Exploring mutations in a nanobody against a WbuC cupin protein

The target is the cupin fold metalloprotein WbuC cupin domain-containing protein from Gammaproteobacteria.

Target sequence: MIKLDENFYQALLADAELSCRKRAHKNLHKSPNEPVQRLCIALKRGTYVRPHQHLQANKWELIMALKGAVELVIFDDQGAVLQKIRLAPDGPTSAVELEPGSWHTLAPVTRDAVIFEVKEGPYTPAQSSDFAEWAPPEGDKTVEHFLQWLGDATVGDRFTQNH

Starting nanobody binder, numbered sequentially: EVQLVESGGGLVKPGGSLRLSCAASGRIFDNYAMAWFRQAPGKEREFVSAILWGDVTYYADSVKGRFTISRDNAKNSLYLQMNSLRAEDTAVYYCAATDDYGGILESDIYDYWGQGTLVTVSS

The predicted pose of the binder on its target:
Amino acid sequence: MIKLDENFYQALLADAELSCRKRAHKNLHKSPNEPVQRLCIALKRGTYVRPHQHLQANKWELIMALKGAVELVIFDDQGAVLQKIRLAPDGPTSAVELEPGSWHTLAPVTRDAVIFEVKEGPYTPAQSSDFAEWAPPEGDKTVEHFLQWLGDATVGDRFTQNH
Amino acid sequence: EVQLVESGGGLVKPGGSLRLSCAASGRIFDNYAMAWFRQAPGKEREFVSAILWGDVTYYADSVKGRFTISRDNAKNSLYLQMNSLRAEDTAVYYCAATDDYGGILESDIYDYWGQGTLVTVSS
């Protein structure tokens, strides 16, 4: 039995704090081959999830907020913001199920956030083409600029990378 | 603290074999993906192979059928058996680990890295 309780959240958040990416992951499924993939992700302020998609035709993804709040951002294939959705356990929206191929990212809007993801398995590694070319790679020096833009962006906006 | 230390690199003739080892310390081995990357002089670091929970393995196309990744949980060690080596396999080989399964083919999601071990394939 694995309880997702306050002790679990604080341990995962502590791991996220120690990570240079300010994020930590815990898979609950025992094997990548399981038909249902379940994982918990702790996010701390400043973490960057590169905008990405899942092109597998039947690979849906459920995202649920367990602690704190995150903002889910949906993009078109050119990087224009289509929708922003706040997810929180006690808010108007606590979870979203994404269709396959949706370009998305999420960011914590509270200092600490914990989300739960359910994905159709078996696990398939993401390809480089599944990460948005119109957004910086993780670790890039423009990431901080992107995150500030993302927080301020409205529907129709695109990130402009200056060289 | 998590540390990864590679060994087993060296000089080998084309067609030869080498076995790389990576000793892991700390709290990462049970639930992390472990991987090998390599970087040839003047080139980008590239994915070689990964091993996940349940010993599910992935290989770059350039090494499929020639390289075998494995691990020994009792020894907290990761291995790469390299057979039928070619000149283009010459590189510094790095051991890496991550808890993020969202991009195991991408080097930027790996939190922990070894110092690298040089493999030279030359006549």

All structures and effects described here are computed predictions that no experiment has verified.

Variant 1. What does p.Tyr58Val/p.Tyr101Trp/p.Glu106Gly do to the starting binder, our first template? Its Tyr58 (CDR2) touches target Tyr123 and Pro125; in CDR3, Tyr101 meets target Tyr123, and Glu106 meets target Ser128 and Phe131.

Result: A predicted loss, so the template, the best design so far, stays. Trp101 adds target Asn27 and Pro32, but Val58 leaves target Tyr123 and Gly106 has no lasting partner. The lost packing may outweigh the additions.

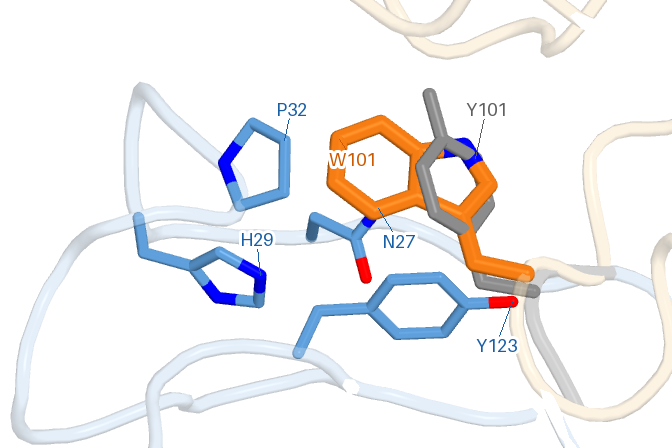
Mutation p.Tyr101Trp, old side chain gray and new orange, with target Asn27, His29, Pro32 and Tyr123 in blue. Throughout, dashed lines are the polar contacts of just the one model drawn; the text counts only contacts that most of the models share.

Variant 2. How does p.Tyr101Arg fare? The binder's tyrosine rests against target Tyr123 and hydrogen-bonds to it through its own backbone.

Result: It scores below the template. Arginine keeps that bond and adds one to target Asn27, but loses the packing, suggesting that a ring suits this position.

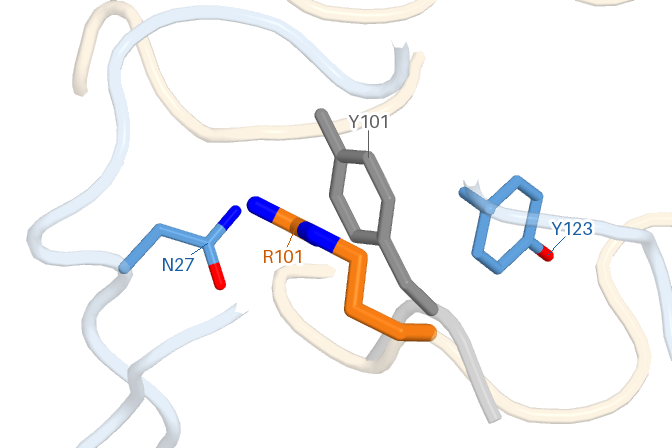
Mutation p.Tyr101Arg with target Asn27 and Tyr123.

Variant 3. What follows from reversing a CDR3 charge with p.Asp100Arg? The aspartate touches target His25 and forms salt bridges with target Arg21 and Arg23, near target Glu138.

Result: A large predicted loss. Arg100 pairs with target Glu138 but is probably repelled by both target arginines. Binder Asp99 and Ile109 also lose hydrogen bonds.

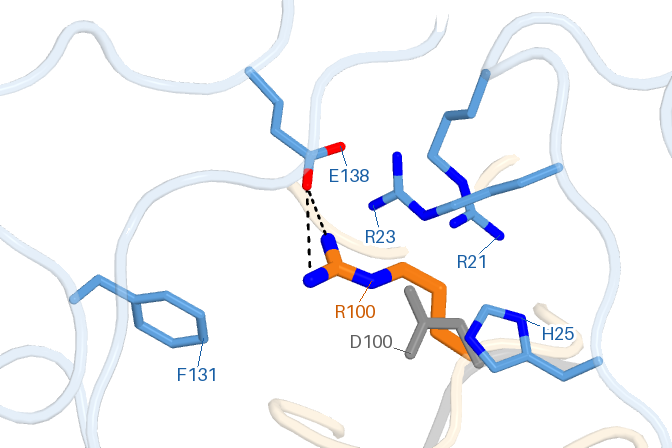
Mutation p.Asp100Arg with target Arg21, Arg23 and Glu138.

Variant 4. What about p.Asp99Thr next door? This aspartate lies against target Ala24 and His25, hydrogen-bonding to the histidine's backbone and side chain.

Result: The mutation is expected to hurt. Threonine keeps the bond to the backbone, so the likely cost is losing the side-chain bond and the target Ala24 contact.

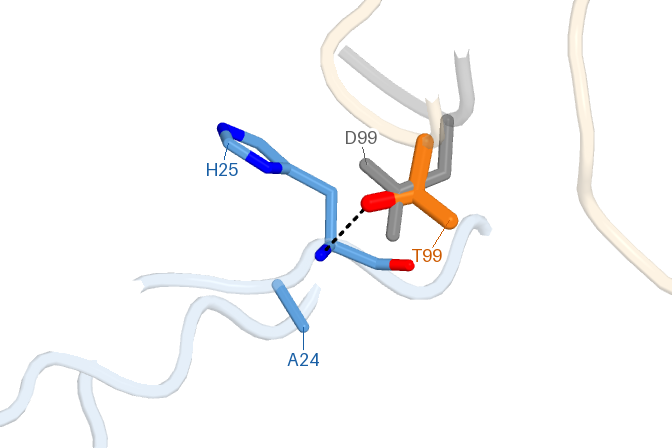
Mutation p.Asp99Thr with target Ala24 and His25.

Variant 5. How does p.Tyr58Leu/p.Asp100Gln/p.Ile109Leu compare? Binder Tyr58 touches target Tyr123 and Pro125, Asp100 pairs with target Arg21 and Arg23, and Ile109 (CDR3) bonds through its backbone to target Arg21.

Result: It comes out behind in the prediction. Leu58 keeps only target Pro125, Gln100 hydrogen-bonds to target Arg23, and Leu109 shifts to target Phe131 and Glu138. Losing the salt bridges and binder Asp99's hydrogen bonds may matter, though no mutation is isolated.

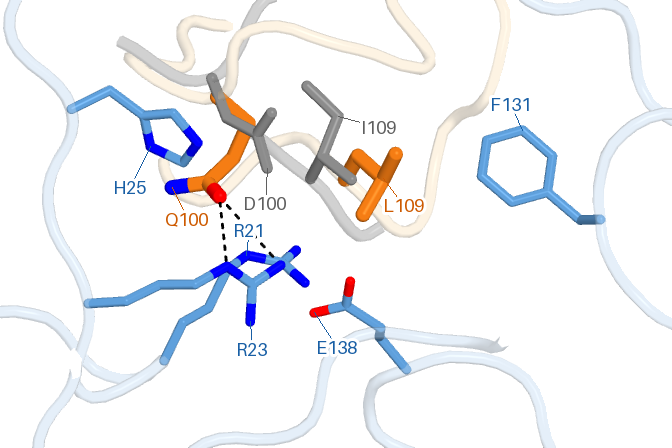
Mutations p.Asp100Gln/p.Ile109Leu with target Arg21, Arg23, Phe131 and Glu138.

Variant 6. What does extra bulk from p.Leu52Trp do? This CDR2 leucine sits against target Pro32 and Tyr123.

Result: A predicted loss. Tryptophan reaches the same partners, while binder Tyr101 loses its packing against target Tyr123, perhaps through crowding.

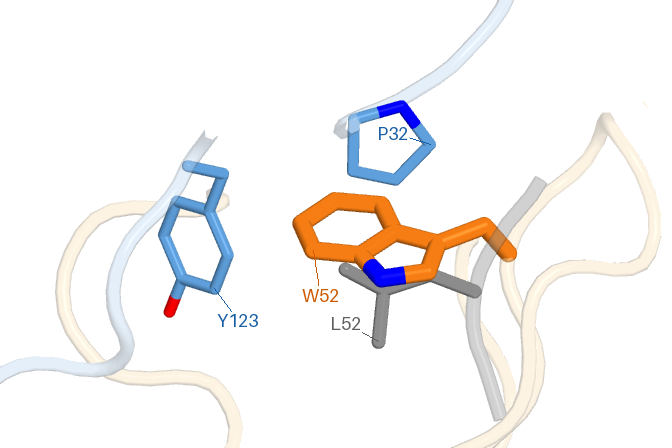
Mutation p.Leu52Trp with target Pro32 and Tyr123.

Variant 7. What happens when p.Tyr58Glu replaces the ring touching target Tyr123 and Pro125?

Result: The prediction is about level, and the template stays. Glutamate retains only target Pro125, suggesting that the ring is dispensable.

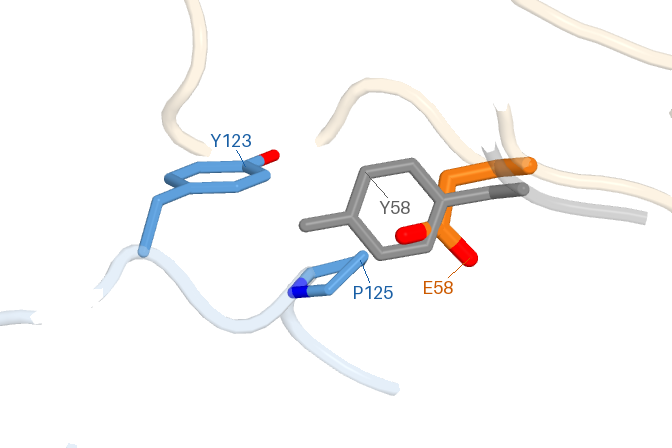
Mutation p.Tyr58Glu with target Tyr123 and Pro125.

Variant 8. How does p.Tyr101Phe/p.Leu105Gln/p.Asp108Asn fare? These CDR3 residues contact target Tyr123, Pro125 and Glu138, respectively.

Result: It roughly ties with the template and is not kept. Phe101 and Asn108 preserve their contacts, while Gln105 only grazes target Pro125. The hydroxyl of binder Tyr101 appears unnecessary.

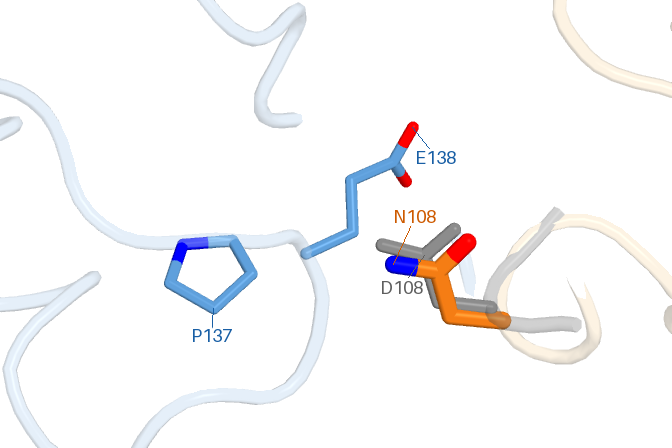
Mutation p.Asp108Asn with target Pro137 and Glu138.

Variant 9. What does p.Trp53Arg do in CDR2? The tryptophan lies along a target loop, at His29, Lys30 and Pro32.

Result: A predicted gain, making this the new template. Arg53 still touches target Lys30 and hydrogen-bonds to the backbone of target Asn27 and His29. The loop's carbonyls probably suit a flexible donor better than a broad ring.

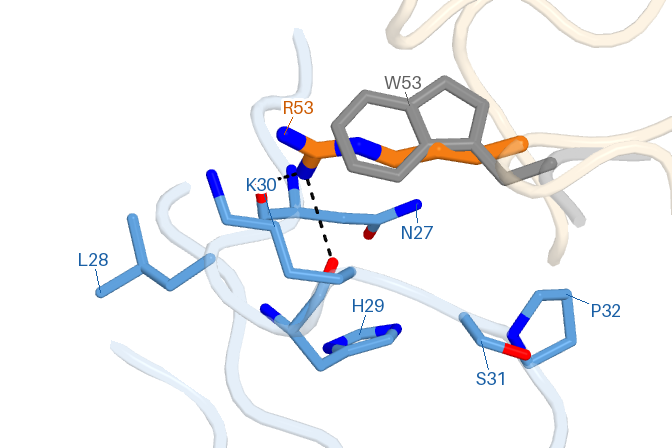
Mutation p.Trp53Arg with target Asn27 through Pro32.

Variant 10. With binder Arg53 in place, what comes of p.Val56Tyr/p.Asp99Thr/p.Gly102Trp? Val56 (CDR2) touches target Pro32, Asp99 bonds to target His25, and Gly102 (CDR3) just brushes target Ala126 and Phe131.

Result: The combination scores below the template. Tyr56 adds target Asn33, and Trp102 settles against target His52 through His54, Ala126, Asp130 and Phe131. However, Thr99 drops a bond to target His25 and binder Asp111 loses its salt bridge to target Arg21, possibly outweighing the new packing.

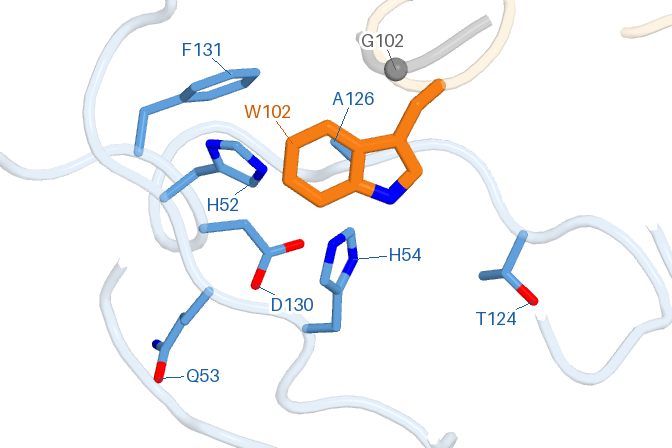
Mutation p.Gly102Trp with target His52, His54, Ala126 and Phe131.

Variant 11. What does p.Asp99Thr do alone on this template, where the aspartate still bonds twice to target His25?

Result: Again it is expected to hurt, with only the bond to the histidine's backbone surviving. This mutation could therefore account for variant 10's loss.

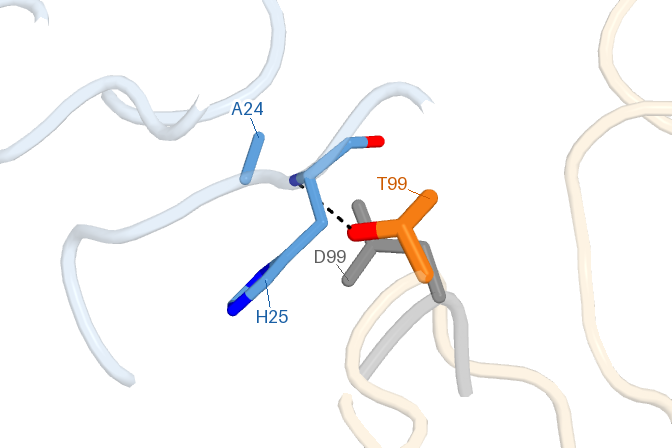
Mutation p.Asp99Thr with target Ala24 and His25.

Variant 12. How does p.Tyr58Leu/p.Tyr101Trp/p.Gly102Trp compare? Binder Tyr58 and Tyr101 both touch target Tyr123, while Gly102 hardly reaches target Ala126 and Phe131.

Result: It comes out ahead in the prediction, and all three mutations join the template. Leu58 touches target Pro125; Trp101 meets target Asn27, His29 and Pro32. Trp102 spans target His52 through His54, Pro125, Ala126, Asp130 and Phe131, bonding backbone to backbone with the alanine. Filling this space plausibly offsets binder Asp100's lost salt bridge to target Arg23, although credit belongs to the combination.

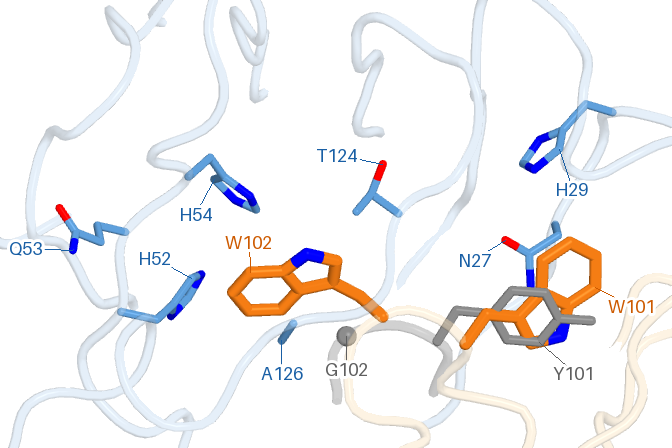
Mutations p.Tyr101Trp/p.Gly102Trp with target Asn27, His29, His52, His54 and Ala126.

Variant 13. What follows from p.Asp99Thr/p.Ile104Val/p.Ile109Gly, all in CDR3? Asp99 bonds to target His25, Ile104 skims target Tyr123 and Pro125, and Ile109 contacts target Arg21.

Result: Little predicted change, so the template stays. Val104 remains peripheral, and Gly109 keeps the backbone bond to target Arg21. Thr99 again loses a bond to target His25, but its backbone gains one to target Asn27, which may compensate here.

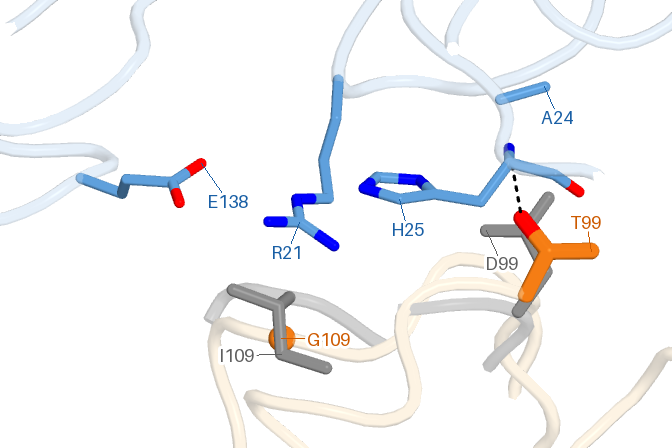
Mutations p.Asp99Thr/p.Ile109Gly with target Arg21, Ala24 and His25.

Variant 14. What about p.Gly54Val, at a CDR2 position without consistent target contact?

Result: It scores below the template. Valine finds no partner either, and binder Arg53 gains a bond to target Lys30's backbone. The contacts do not explain this loss.

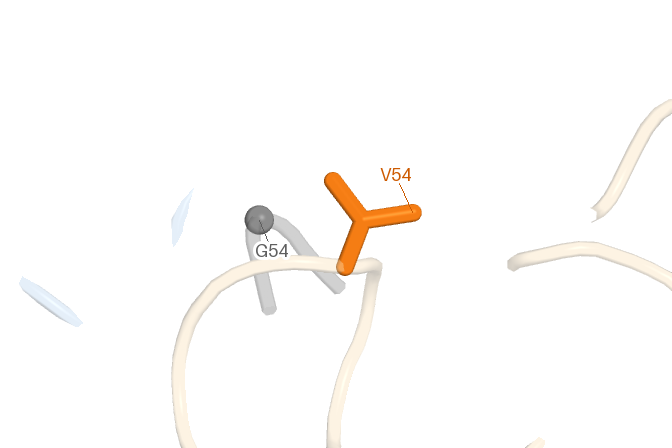
Mutation p.Gly54Val, with no target residue near enough to draw.

Variant 15. How does p.Arg53Gly/p.Leu58His/p.Trp101Tyr fare? Binder Arg53 and Trp101 both engage target Asn27 and His29, and Leu58 touches target Pro125.

Result: It falls far behind in the prediction. His58 and Tyr101 pack against target Tyr123, but Gly53 cannot replace the arginine's hydrogen bonds, and binder Asn31 (CDR1) loses its contacts with target His25 through Asn27. Releasing this stretch of the target is a likely cause.

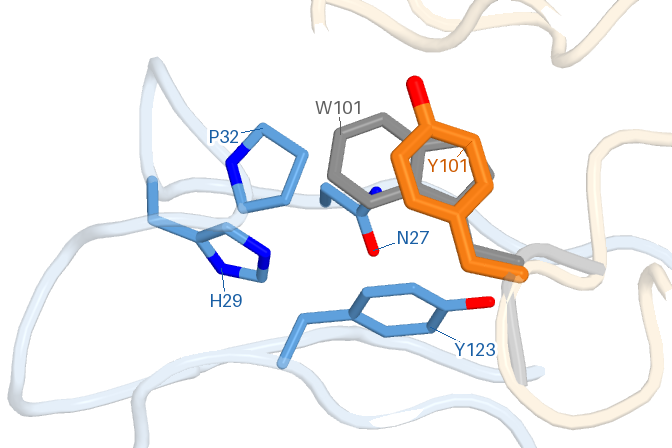
Mutation p.Trp101Tyr with target Asn27, His29, Pro32 and Tyr123.

Variant 16. What does p.Asp99Arg/p.Asp100Gln/p.Trp101Met do? Binder Asp99 bonds to target His25, Asp100 pairs with target Arg21, and Trp101 covers target Asn27, His29 and Pro32.

Result: A large predicted loss. The binder cannot be placed reliably, so its new contacts are unknown. Removing two acids and adding a positive charge near the target's arginines may contribute.

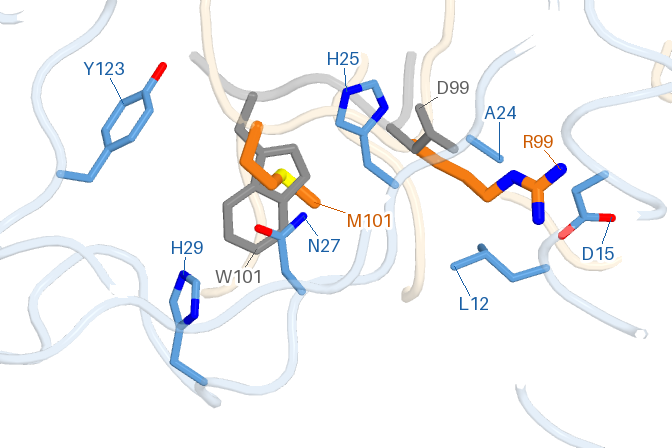
Mutations p.Asp99Arg/p.Trp101Met laid onto the template's pose, with target Ala24, His25, Asn27 and Tyr123.

Variant 17. What comes of p.Trp102Ser/p.Ile109Arg/p.Asp111Leu in CDR3? Trp102 fills the space around target His52 and Phe131, Ile109 touches target Arg21, and Asp111 now bonds to target Ser19.

Result: The set is expected to hurt. Ser102 keeps only the backbone bond to target Ala126, Arg109 pairs with target Glu138 but nears target Arg23, and Leu111 touches target Arg21. Lost packing and charge repulsion could both contribute.

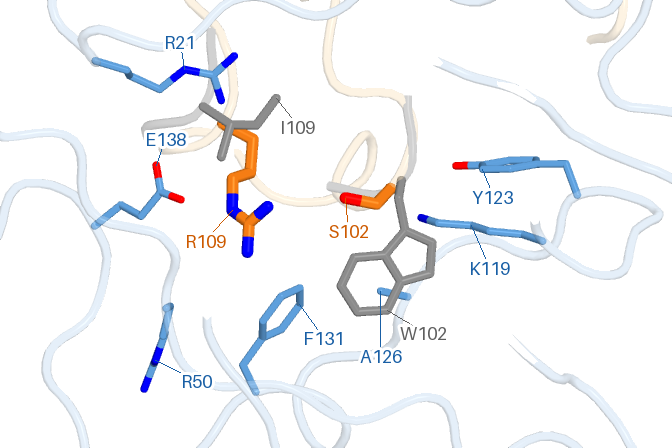
Mutations p.Trp102Ser/p.Ile109Arg with target Arg21, Ala126, Phe131 and Glu138.

Variant 18. What happens when p.Asp99Gly removes the side chain facing target Ala24 and His25?

Result: A predicted loss. Glycine makes only a backbone bond to target Asn27, apparently too little to replace the contacts with target His25.

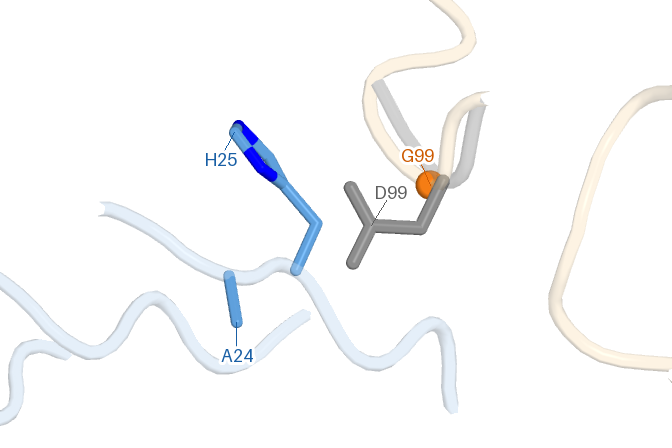
Mutation p.Asp99Gly with target Ala24 and His25.

The best design is variant 12, carrying p.Trp53Arg/p.Tyr58Leu/p.Tyr101Trp/p.Gly102Trp. It scores far above the start, and its interface is predicted with confidence.

Final sequence: EVQLVESGGGLVKPGGSLRLSCAASGRIFDNYAMAWFRQAPGKEREFVSAILRGDVTLYADSVKGRFTISRDNAKNSLYLQMNSLRAEDTAVYYCAATDDWWGILESDIYDYWGQGTLVTVSS

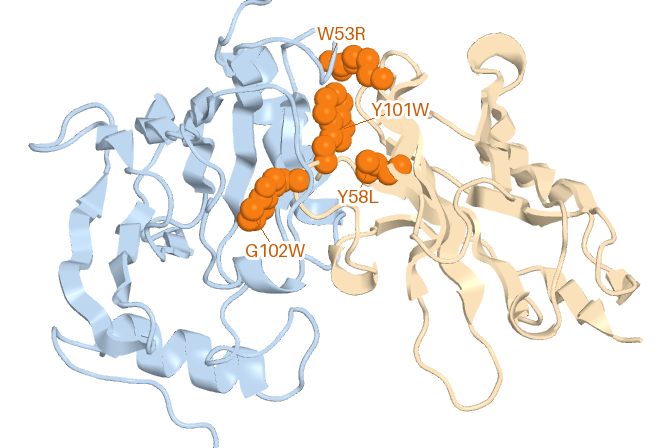
The final complex, target pale blue and binder pale orange, with mutated side chains as orange spheres.

The predictions favor a binder that combines polar anchors with aromatic packing. Arginine at binder position 53 supplies hydrogen bonds to the backbone of target Asn27 and His29, aspartate at 99 holds target His25, and aspartate at 100 complements target Arg21. Binder Asn31 adds bonds to the nearby target backbone. Tryptophans at binder positions 101 and 102, favored together with Leu58, cover the target's Asn27 to Pro32 stretch and the space around its His52 and Phe131.

Binder position 58 tolerates losing its ring, and 104, 105, 108 and 109 accept some changes in combination. The predictions argue against enlarging binder Leu52 or Gly54, against giving up Asp99's bonds without compensation, and especially against a positive charge at position 100, beside the target's arginines.